# Designing a Minibinder for an LpdD-like Protein

The target is an LpdD-like chaperone-like domain-containing protein from Eubacteriales, or possibly one domain of it. Its site is a largely helical surface, with a hydrophobic centre, a charged rim and a neighbouring loop.

Target sequence: MEDMIEIKRTKGRVSLKLNAIHLGEDLCIIITGGDRPHLGAITVGSKDVEASTFCFPKHKEDHITKVLYELFTASFDKNIVLCCGIHVDKIMKSEIDAISALCIEMIEELKSIINV

Starting binder, 83 residues: SEKRALEILDELIPMLEEFQKKGMSFRDYRRTMRWLVEETKNLEPAMQFVLILVLIIFRENPGENLKKLKEEAAQRIREIAAQ

Predicted structure:
């Protein structure tokens, strides 16, 4: 199913899911996870357009969408929108690091699947 | 991995100090980010995350205190390595 891709990762109590939907040559990426998923941030742009990010108040997912955007667009030149909504109650520092690592792993797997 | 991440940080911060003096164009940002992504590709992913975020924070706030940013990034890298 080339038009819709799903990648899952789990470490401890942190479970994340990446969904990617092709919009022709462009891409929509949605990352969700934790115990109360929600919409926290969105980053949009392309190789030639400086990205724009929106983050809902009291959310930190803009760091995730911004970092993953830069990692992905290093080798992807079409338009991209990247959304993130991850929430884990009473999150520990090690779990924040795990989320960062798992998000990068999912982005790298996505690159492999779409051959970029 | 910790040692390499700190070496990359030691290379990145002087570049940002120069950009803080001269300004950073979008082309400068893209070139620096491309270099950073390549240099960090074999690091522990959580450490790669920290380093890429340093450049993003600077791009969004060019008046950032780079000494403090470096110290915070280095501390995060050491904490990740200790896990």
């Amino acid at each position: 199913m080339e038009d819709m891709i799903e990648i899952k990762r789990t470490k401890g109590r942190v479970s994340l899911k990446l969904n990617a939907i092709h919009l022709g040559e462009d891409l929509c990426i949605i990352i969700t996870g934790g115990d109360r998923p929600h919409l926290g941030a969105i980053t949009v742009g392309s190789k030639d357009v400086e990205a724009s990010t929106f983050c809902f108040p009291k959310h930190k997912e803009d760091h995730i969408t911004k970092v993953l955007y830069e990692l992905f667009t290093a080798s992807f030149d079409k338009n991209i929108v990247l959304c993130c909504g991850i929430h884990v109650d009473k999150i520990m520092k090690s779990e924040i690091d795990a989320i960062s690592a798992l998000c990068i792993e999912m982005i790298e797997e996505l690159k492999s699947i779409i051959n970029v | 991995s910790e040692k390499r991440a700190l070496e990359i940080l030691d290379e990145l911060i002087p570049m940002l100090e120069e950009f803080q003096k001269k300004g950073m164009s979008f082309r400068d940002y893209r070139r620096t980010m491309r270099w950073l992504v390549e240099e960090t590709k074999n690091l522990e992913p959580a450490m790669q995350f920290v380093l890429i975020l340093v450049l993003i924070i600077f791009r969004e706030n060019p008046g950032e205190n780079l000494k403090k940013l470096k110290e915070e990034a280095a501390q995060r890298i050491r904490e990740i390595a200790a896990q």

The binder's third helix lies across target Val67, Leu71 and Ile104, flanked by its second and fourth helices. All structures and outcomes here come from comparing computed predictions, not from measurement. Each step changes binder residues in the working design, the best so far.

## The central helix and its neighbour

Problem 1. Give a verdict on Gln48Arg+Arg59Lys: tighter, looser or the same predicted binding?

Solution. Tighter. Gln48 only grazes target Leu71 and Ile104, whereas Arg48 rests against Leu71 and forms a salt bridge with Glu108. Lys59 preserves the bridge to target Glu50. The added charge pair plausibly helps, though the changes come together. Both enter the working design.

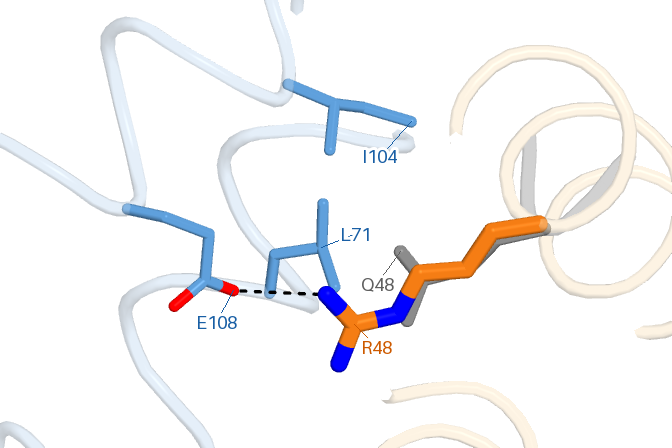
Gln48Arg beside target Leu71, Ile104 and Glu108, with the old side chain gray, the new orange and target residues blue. Here and below, any dashes link polar atoms that lie close in one sampled model; a bond that most other predictions lack is treated as absent in the text.

Problem 2. Suppose Pro45Val+Ile52Glu were present. Would we expect a poorer binder?

Solution. Yes, a far poorer one. Pro45 normally meets target Ala101 and Ile104, and Ile52 covers target Val67 and Leu71. The variant cannot be placed reliably, so its contacts are unknown. Burying glutamate's charge among hydrophobic residues is one likely cost.

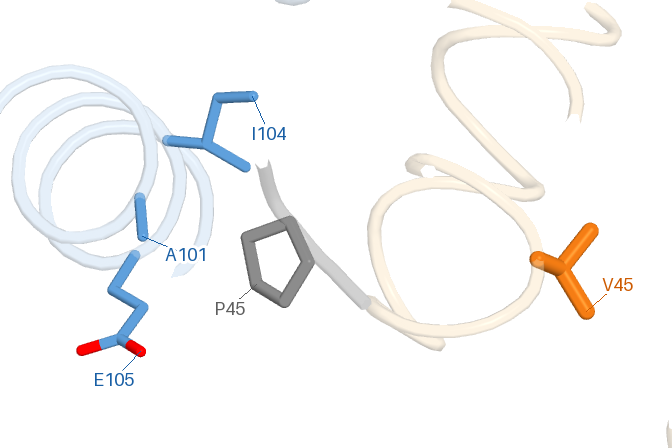
Pro45Val overlaid on the earlier pose, near target Ala101, Ile104 and Glu105.

Problem 3. Is Arg30Leu+Arg48Gln a predicted upgrade over the working design?

Solution. No, a sideways move. Position 30 trades a hydrogen bond to target Lys47's backbone for contact with target Asp48, while binder position 48 loses its bridge to target Glu108. A new bridge from binder Arg34 to target Asp48 may compensate. Neither change is kept.

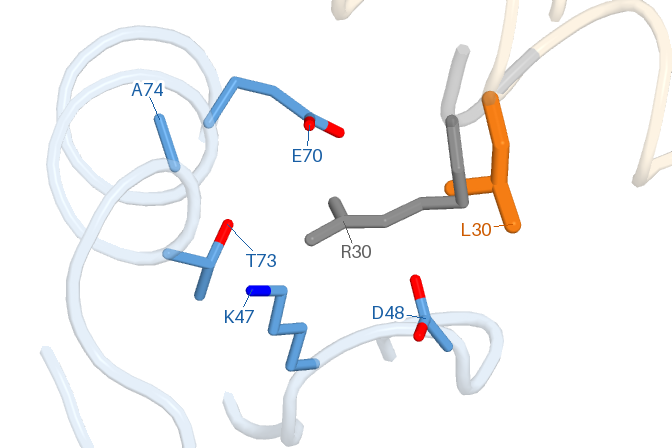
Arg30Leu near target Lys47, Asp48 and Glu70.

Problem 4. Is modelled binding worse after Met33Ile+Ile56Tyr?

Solution. Yes, far worse. Position 33 still touches target Glu70. Ile56 spans target Lys66, Val67 and Glu70, but Tyr56 holds only Lys66, albeit with a hydrogen bond. Binder Phe49, Ile52 and Glu60 also lose contacts, suggesting that the new shapes disturb the fit.

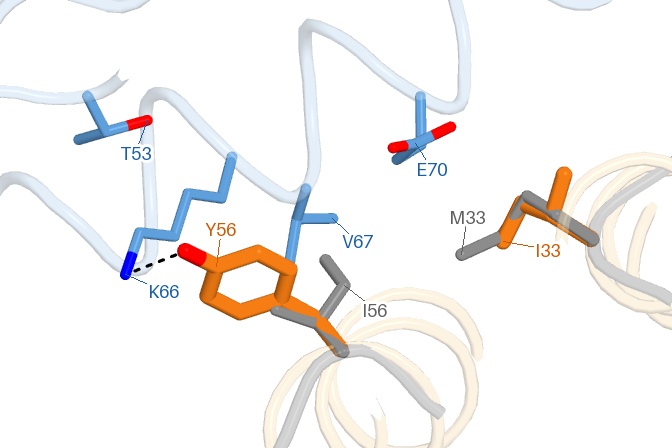
Met33Ile+Ile56Tyr beside target Lys66, Val67 and Glu70.

Problem 5. What is the verdict on Arg34Lys+Asn65Asp: tighter, looser or unchanged in prediction?

Solution. About unchanged. Arg34 sits near the like-charged target Lys47, while Lys34 brushes target Ala74. Loop position 65 has no lasting target contact either way. The working design stands.

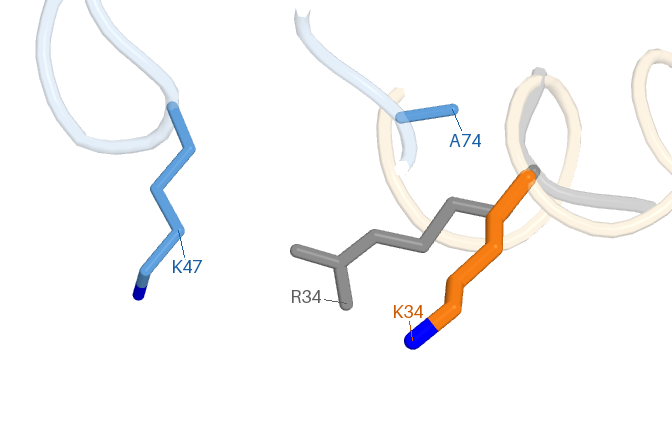
Arg34Lys near target Lys47 and Ala74.

## The hydrophobic centre and its borders

Problem 6. Suppose the binder carried Phe49Val+Glu79Asp. Would its predicted binding be poorer?

Solution. Yes, much poorer. Phe49 nestles among target His63, Ile64, Val67, Ser100 and Ile104, while valine reaches only Val67. The shorter Asp79 loses the bridge to target Lys93, and the binder shifts. An underfilled pocket is a reasonable explanation, though the pair does not isolate it.

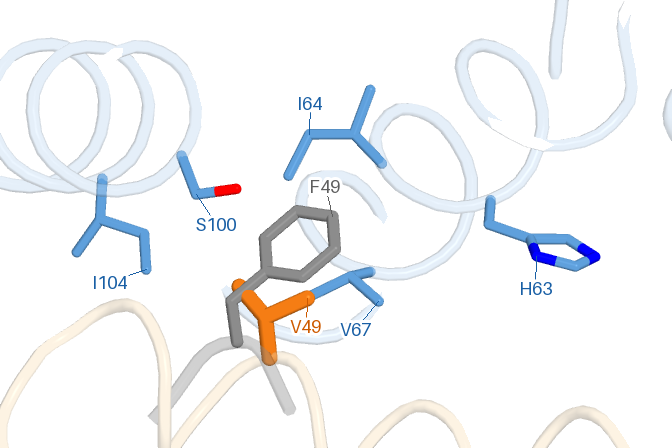
Phe49Val among target His63, Ile64, Val67, Ser100 and Ile104.

Problem 7. Is Arg30Tyr+Ile80Lys an upgrade in computed binding?

Solution. No, a large downgrade. Tyr30 merely skims target Lys47, losing arginine's hydrogen bond to its backbone. Lys80 abandons isoleucine's contact with target Asp97, despite their opposite charges, and binder Gln83 loses its hydrogen bond there. Both flanks seem to suffer.

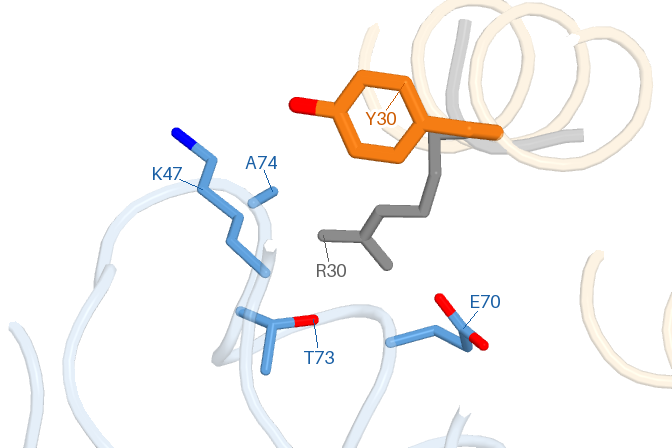
Arg30Tyr near target Lys47 and Glu70.

Problem 8. Should we expect worse binding after Pro14Ser+Arg48Gln?

Solution. Yes, worse. Neither residue at position 14 engages the target steadily. Gln48 gives up the bridge to target Glu108 and most contact with Leu71. Step 3 tolerates this glutamine with Leu71 contact intact, so its cost may depend on context, or Ser14 may act indirectly.

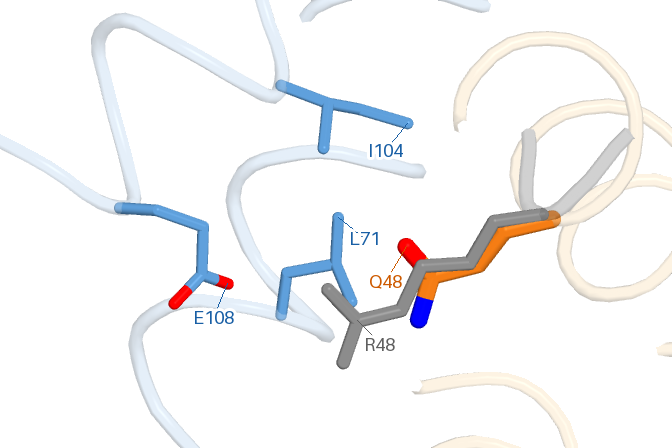
Arg48Gln beside target Leu71, Ile104 and Glu108.

Problem 9. Judge Tyr29Ala+Leu53Pro: tighter, looser or the same modelled binding?

Solution. Looser. Ala29 loses tyrosine's hydrogen bond and packing with target Glu70. Pro53 keeps leucine's contact with target Val67 but not His63. Proline lacks a backbone amide hydrogen and may distort the middle of this helix, so either change could be responsible.

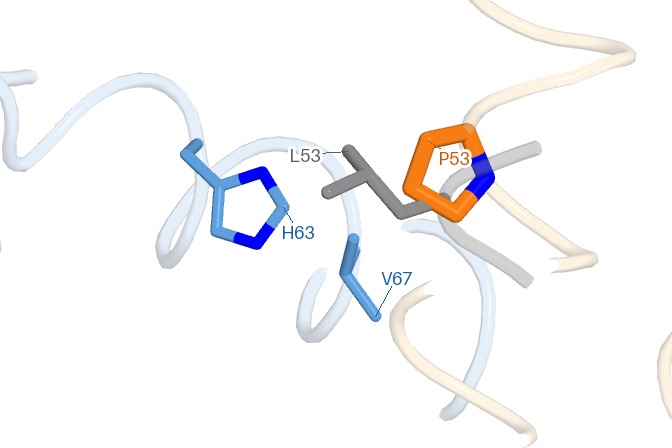
Leu53Pro beside target His63 and Val67.

Problem 10. Imagine Arg34Glu+Ala46Asn in place. Is a poorer binder predicted?

Solution. No, one about as good. Glu34 turns a like-charge encounter with target Lys47 into a salt bridge. Asn46 hydrogen-bonds to the backbone of target Asp97, which alanine scarcely reaches. However, binder Arg76, Ile80 and Gln83 lose contacts, perhaps cancelling the gains. Neither change is kept.

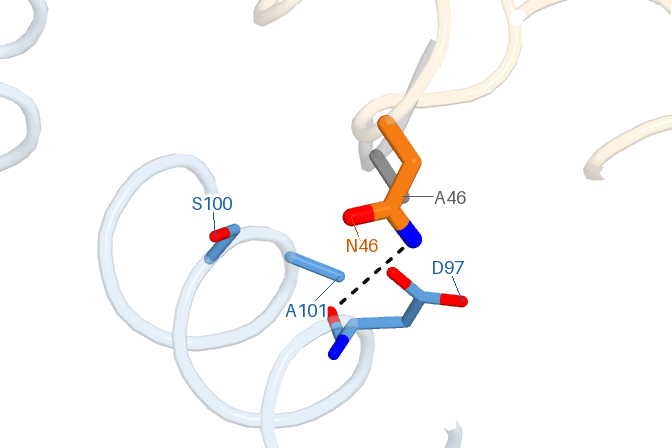
Ala46Asn near target Asp97, Ser100 and Ala101.

Problem 11. Does Phe49Tyr+Glu60Asp upgrade predicted binding?

Solution. No, it moves sideways. Tyr49 retains most of phenylalanine's contacts, losing target His63 but hydrogen-bonding to Ile64's backbone. Asp60 keeps the bridge to target Lys66 without glutamate's packing. Preserving ring and charge appears sufficient, and the working design stands.

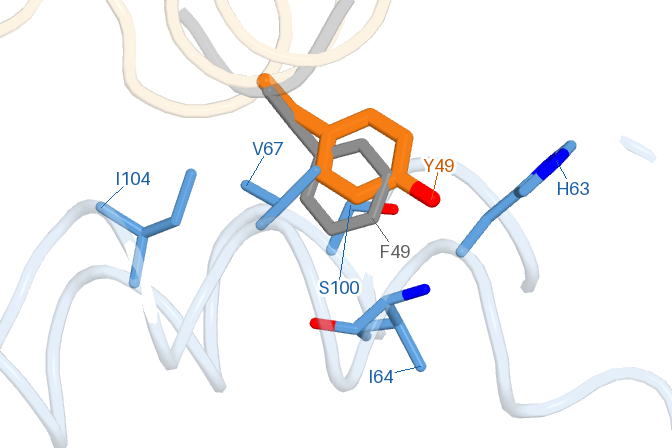
Phe49Tyr among target His63, Ile64, Val67, Ser100 and Ile104.

Problem 12. Is computed binding worse after Arg34Lys+Pro45Ala?

Solution. Yes, far worse, and no dependable bound arrangement emerges. Arg34Lys is tolerated in step 5, so suspicion falls on losing Pro45, as also happens in step 2. Its rigid ring may both fit target Ala101 and Ile104 and shape the start of the binder's third helix.

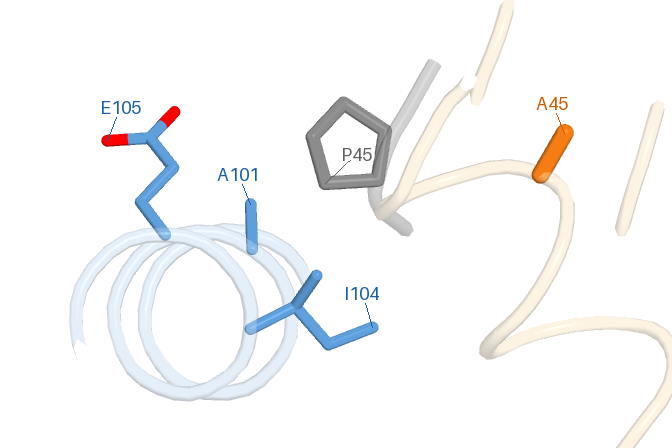
Pro45Ala overlaid on the earlier pose, near target Ala101, Ile104 and Glu105.

Problem 13. Your verdict on Phe49His+Leu53Arg: tighter, looser or the same expected binding?

Solution. Looser. Of phenylalanine's target partners, the smaller, more polar His49 retains only Val67 and Ser100. Arg53 still meets target His63 and Val67 but brings charge to the centre. Both plausibly erode the hydrophobic match.

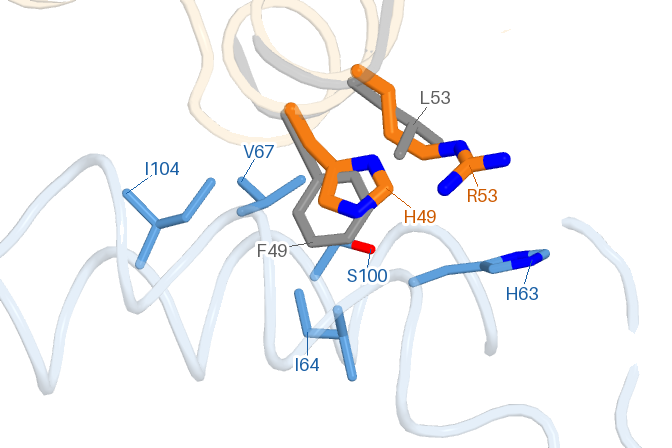
Phe49His+Leu53Arg among target His63, Ile64, Val67, Ser100 and Ile104.

## The charged rim

Problem 14. Suppose we have Arg30Lys+Ile57Glu. Would the modelled binder be poorer?

Solution. No, better. Position 30 leaves target Lys47 and forms a salt bridge with Glu70. Position 57, previously without a steady partner, brushes target His63, and binder Ala46 settles against target Asp97. The new charge pairing may contribute, but neither change is tested alone. Both join the working design.

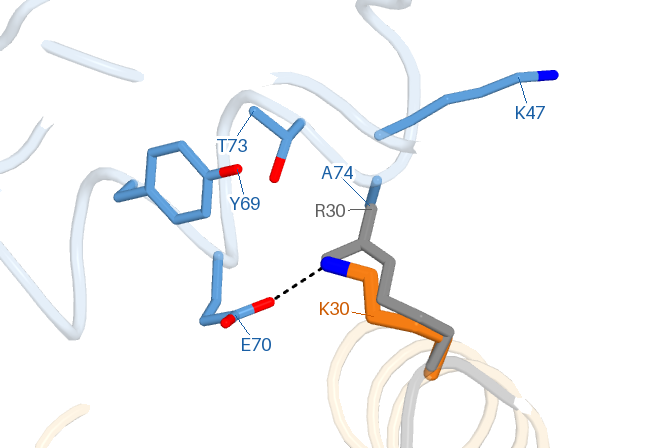
Arg30Lys near target Lys47 and Glu70.

Problem 15. Is Val37Ala+Glu79Asp a predicted upgrade on this working design?

Solution. No, a sideways move, and it is not kept. Ala37 retains little of valine's contact with target Leu71, while Asp79 maintains the bridge to target Lys93. Tolerance of aspartate here points toward Phe49Val as the main trouble in step 6.

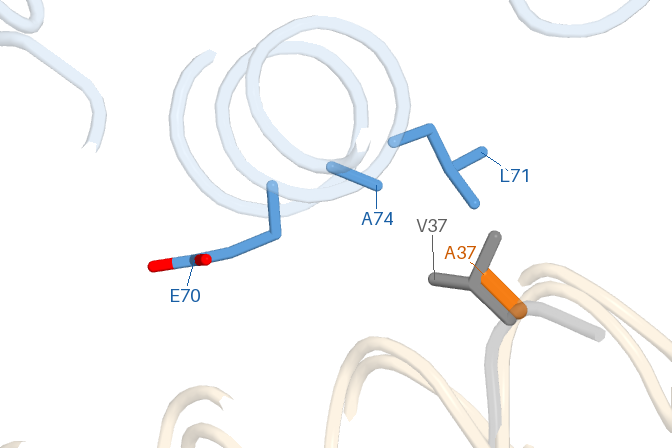
Val37Ala near target Glu70, Leu71 and Ala74.

Problem 16. Is binding expected to be worse after Met33Lys+Glu60Asn?

Solution. Yes, worse. Lys33 keeps methionine's contact with target Glu70, adding a salt bridge there and a hydrogen bond to Thr73. But binder Lys30 switches from Glu70 to target Asp48, and Asn60 loses the bridge to target Lys66. The binder's lysines may be competing for one partner.

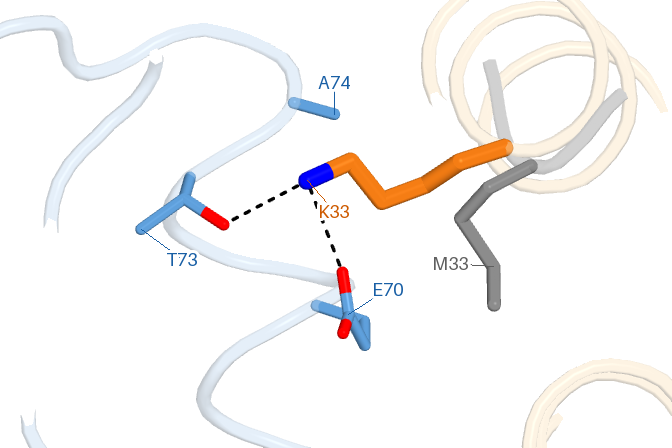
Met33Lys beside target Glu70, Thr73 and Ala74.

Problem 17. Give a verdict on Ala46Val+Glu60Leu: tighter, looser or the same computed binding?

Solution. Looser. Val46 touches target Ala101 as well as Asp97, but binder Ile80 and Gln83 lose contacts. Leu60 lies against target Lys66 without glutamate's salt bridge. Together with steps 11 and 16, this suggests that negative charge matters at position 60.

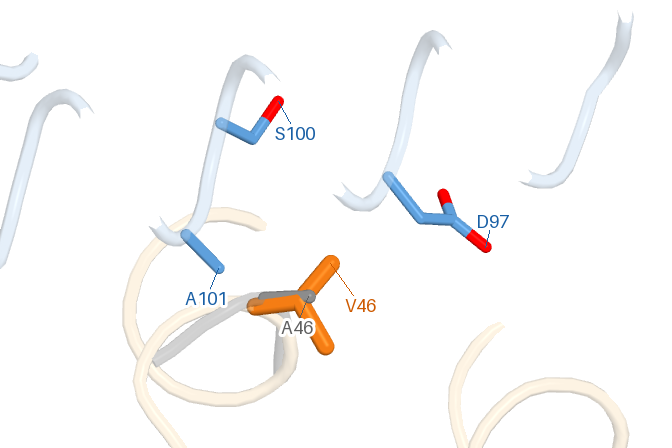
Ala46Val near target Asp97, Ser100 and Ala101.

## The whole interface

The best design comes from step 14 and carries Arg30Lys+Gln48Arg+Ile57Glu+Arg59Lys. Its predicted binding is far better than the starting binder's, and its interface is confidently modelled.

Final sequence: SEKRALEILDELIPMLEEFQKKGMSFRDYKRTMRWLVEETKNLEPAMRFVLILVLIEFKENPGENLKKLKEEAAQRIREIAAQ

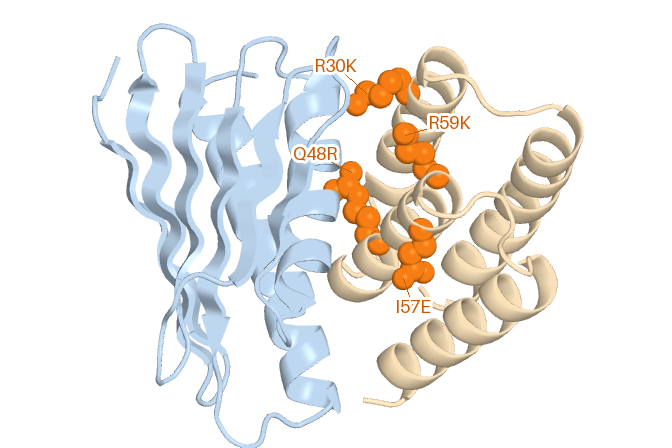
The final complex, with the target pale blue, the binder pale orange and changed side chains as orange spheres.

What does this target want? Paired changes leave individual roles inferred, but the predictions favor a hydrophobic third helix: Pro45 against target Ala101 and Ile104, phenylalanine or tyrosine at position 49, and aliphatic Ile52, Leu53 and Ile56 around target Val67.

At the rim, they favor complementary charges: binder Lys30, Arg48 and Lys59 facing target Glu70, Glu108 and Glu50, respectively, and acids at binder positions 60 and 79 facing target Lys66 and Lys93. Binder Tyr29 and Ile80 appear worth keeping, while positions 34 and 37 seem more forgiving.

The predictions discourage replacing Pro45, shrinking residue 49, putting charge or a mid-helix proline into the centre, enlarging residue 56 and neutralizing residue 60. They also favor preserving the surrounding fit, since an added contact often comes with losses elsewhere.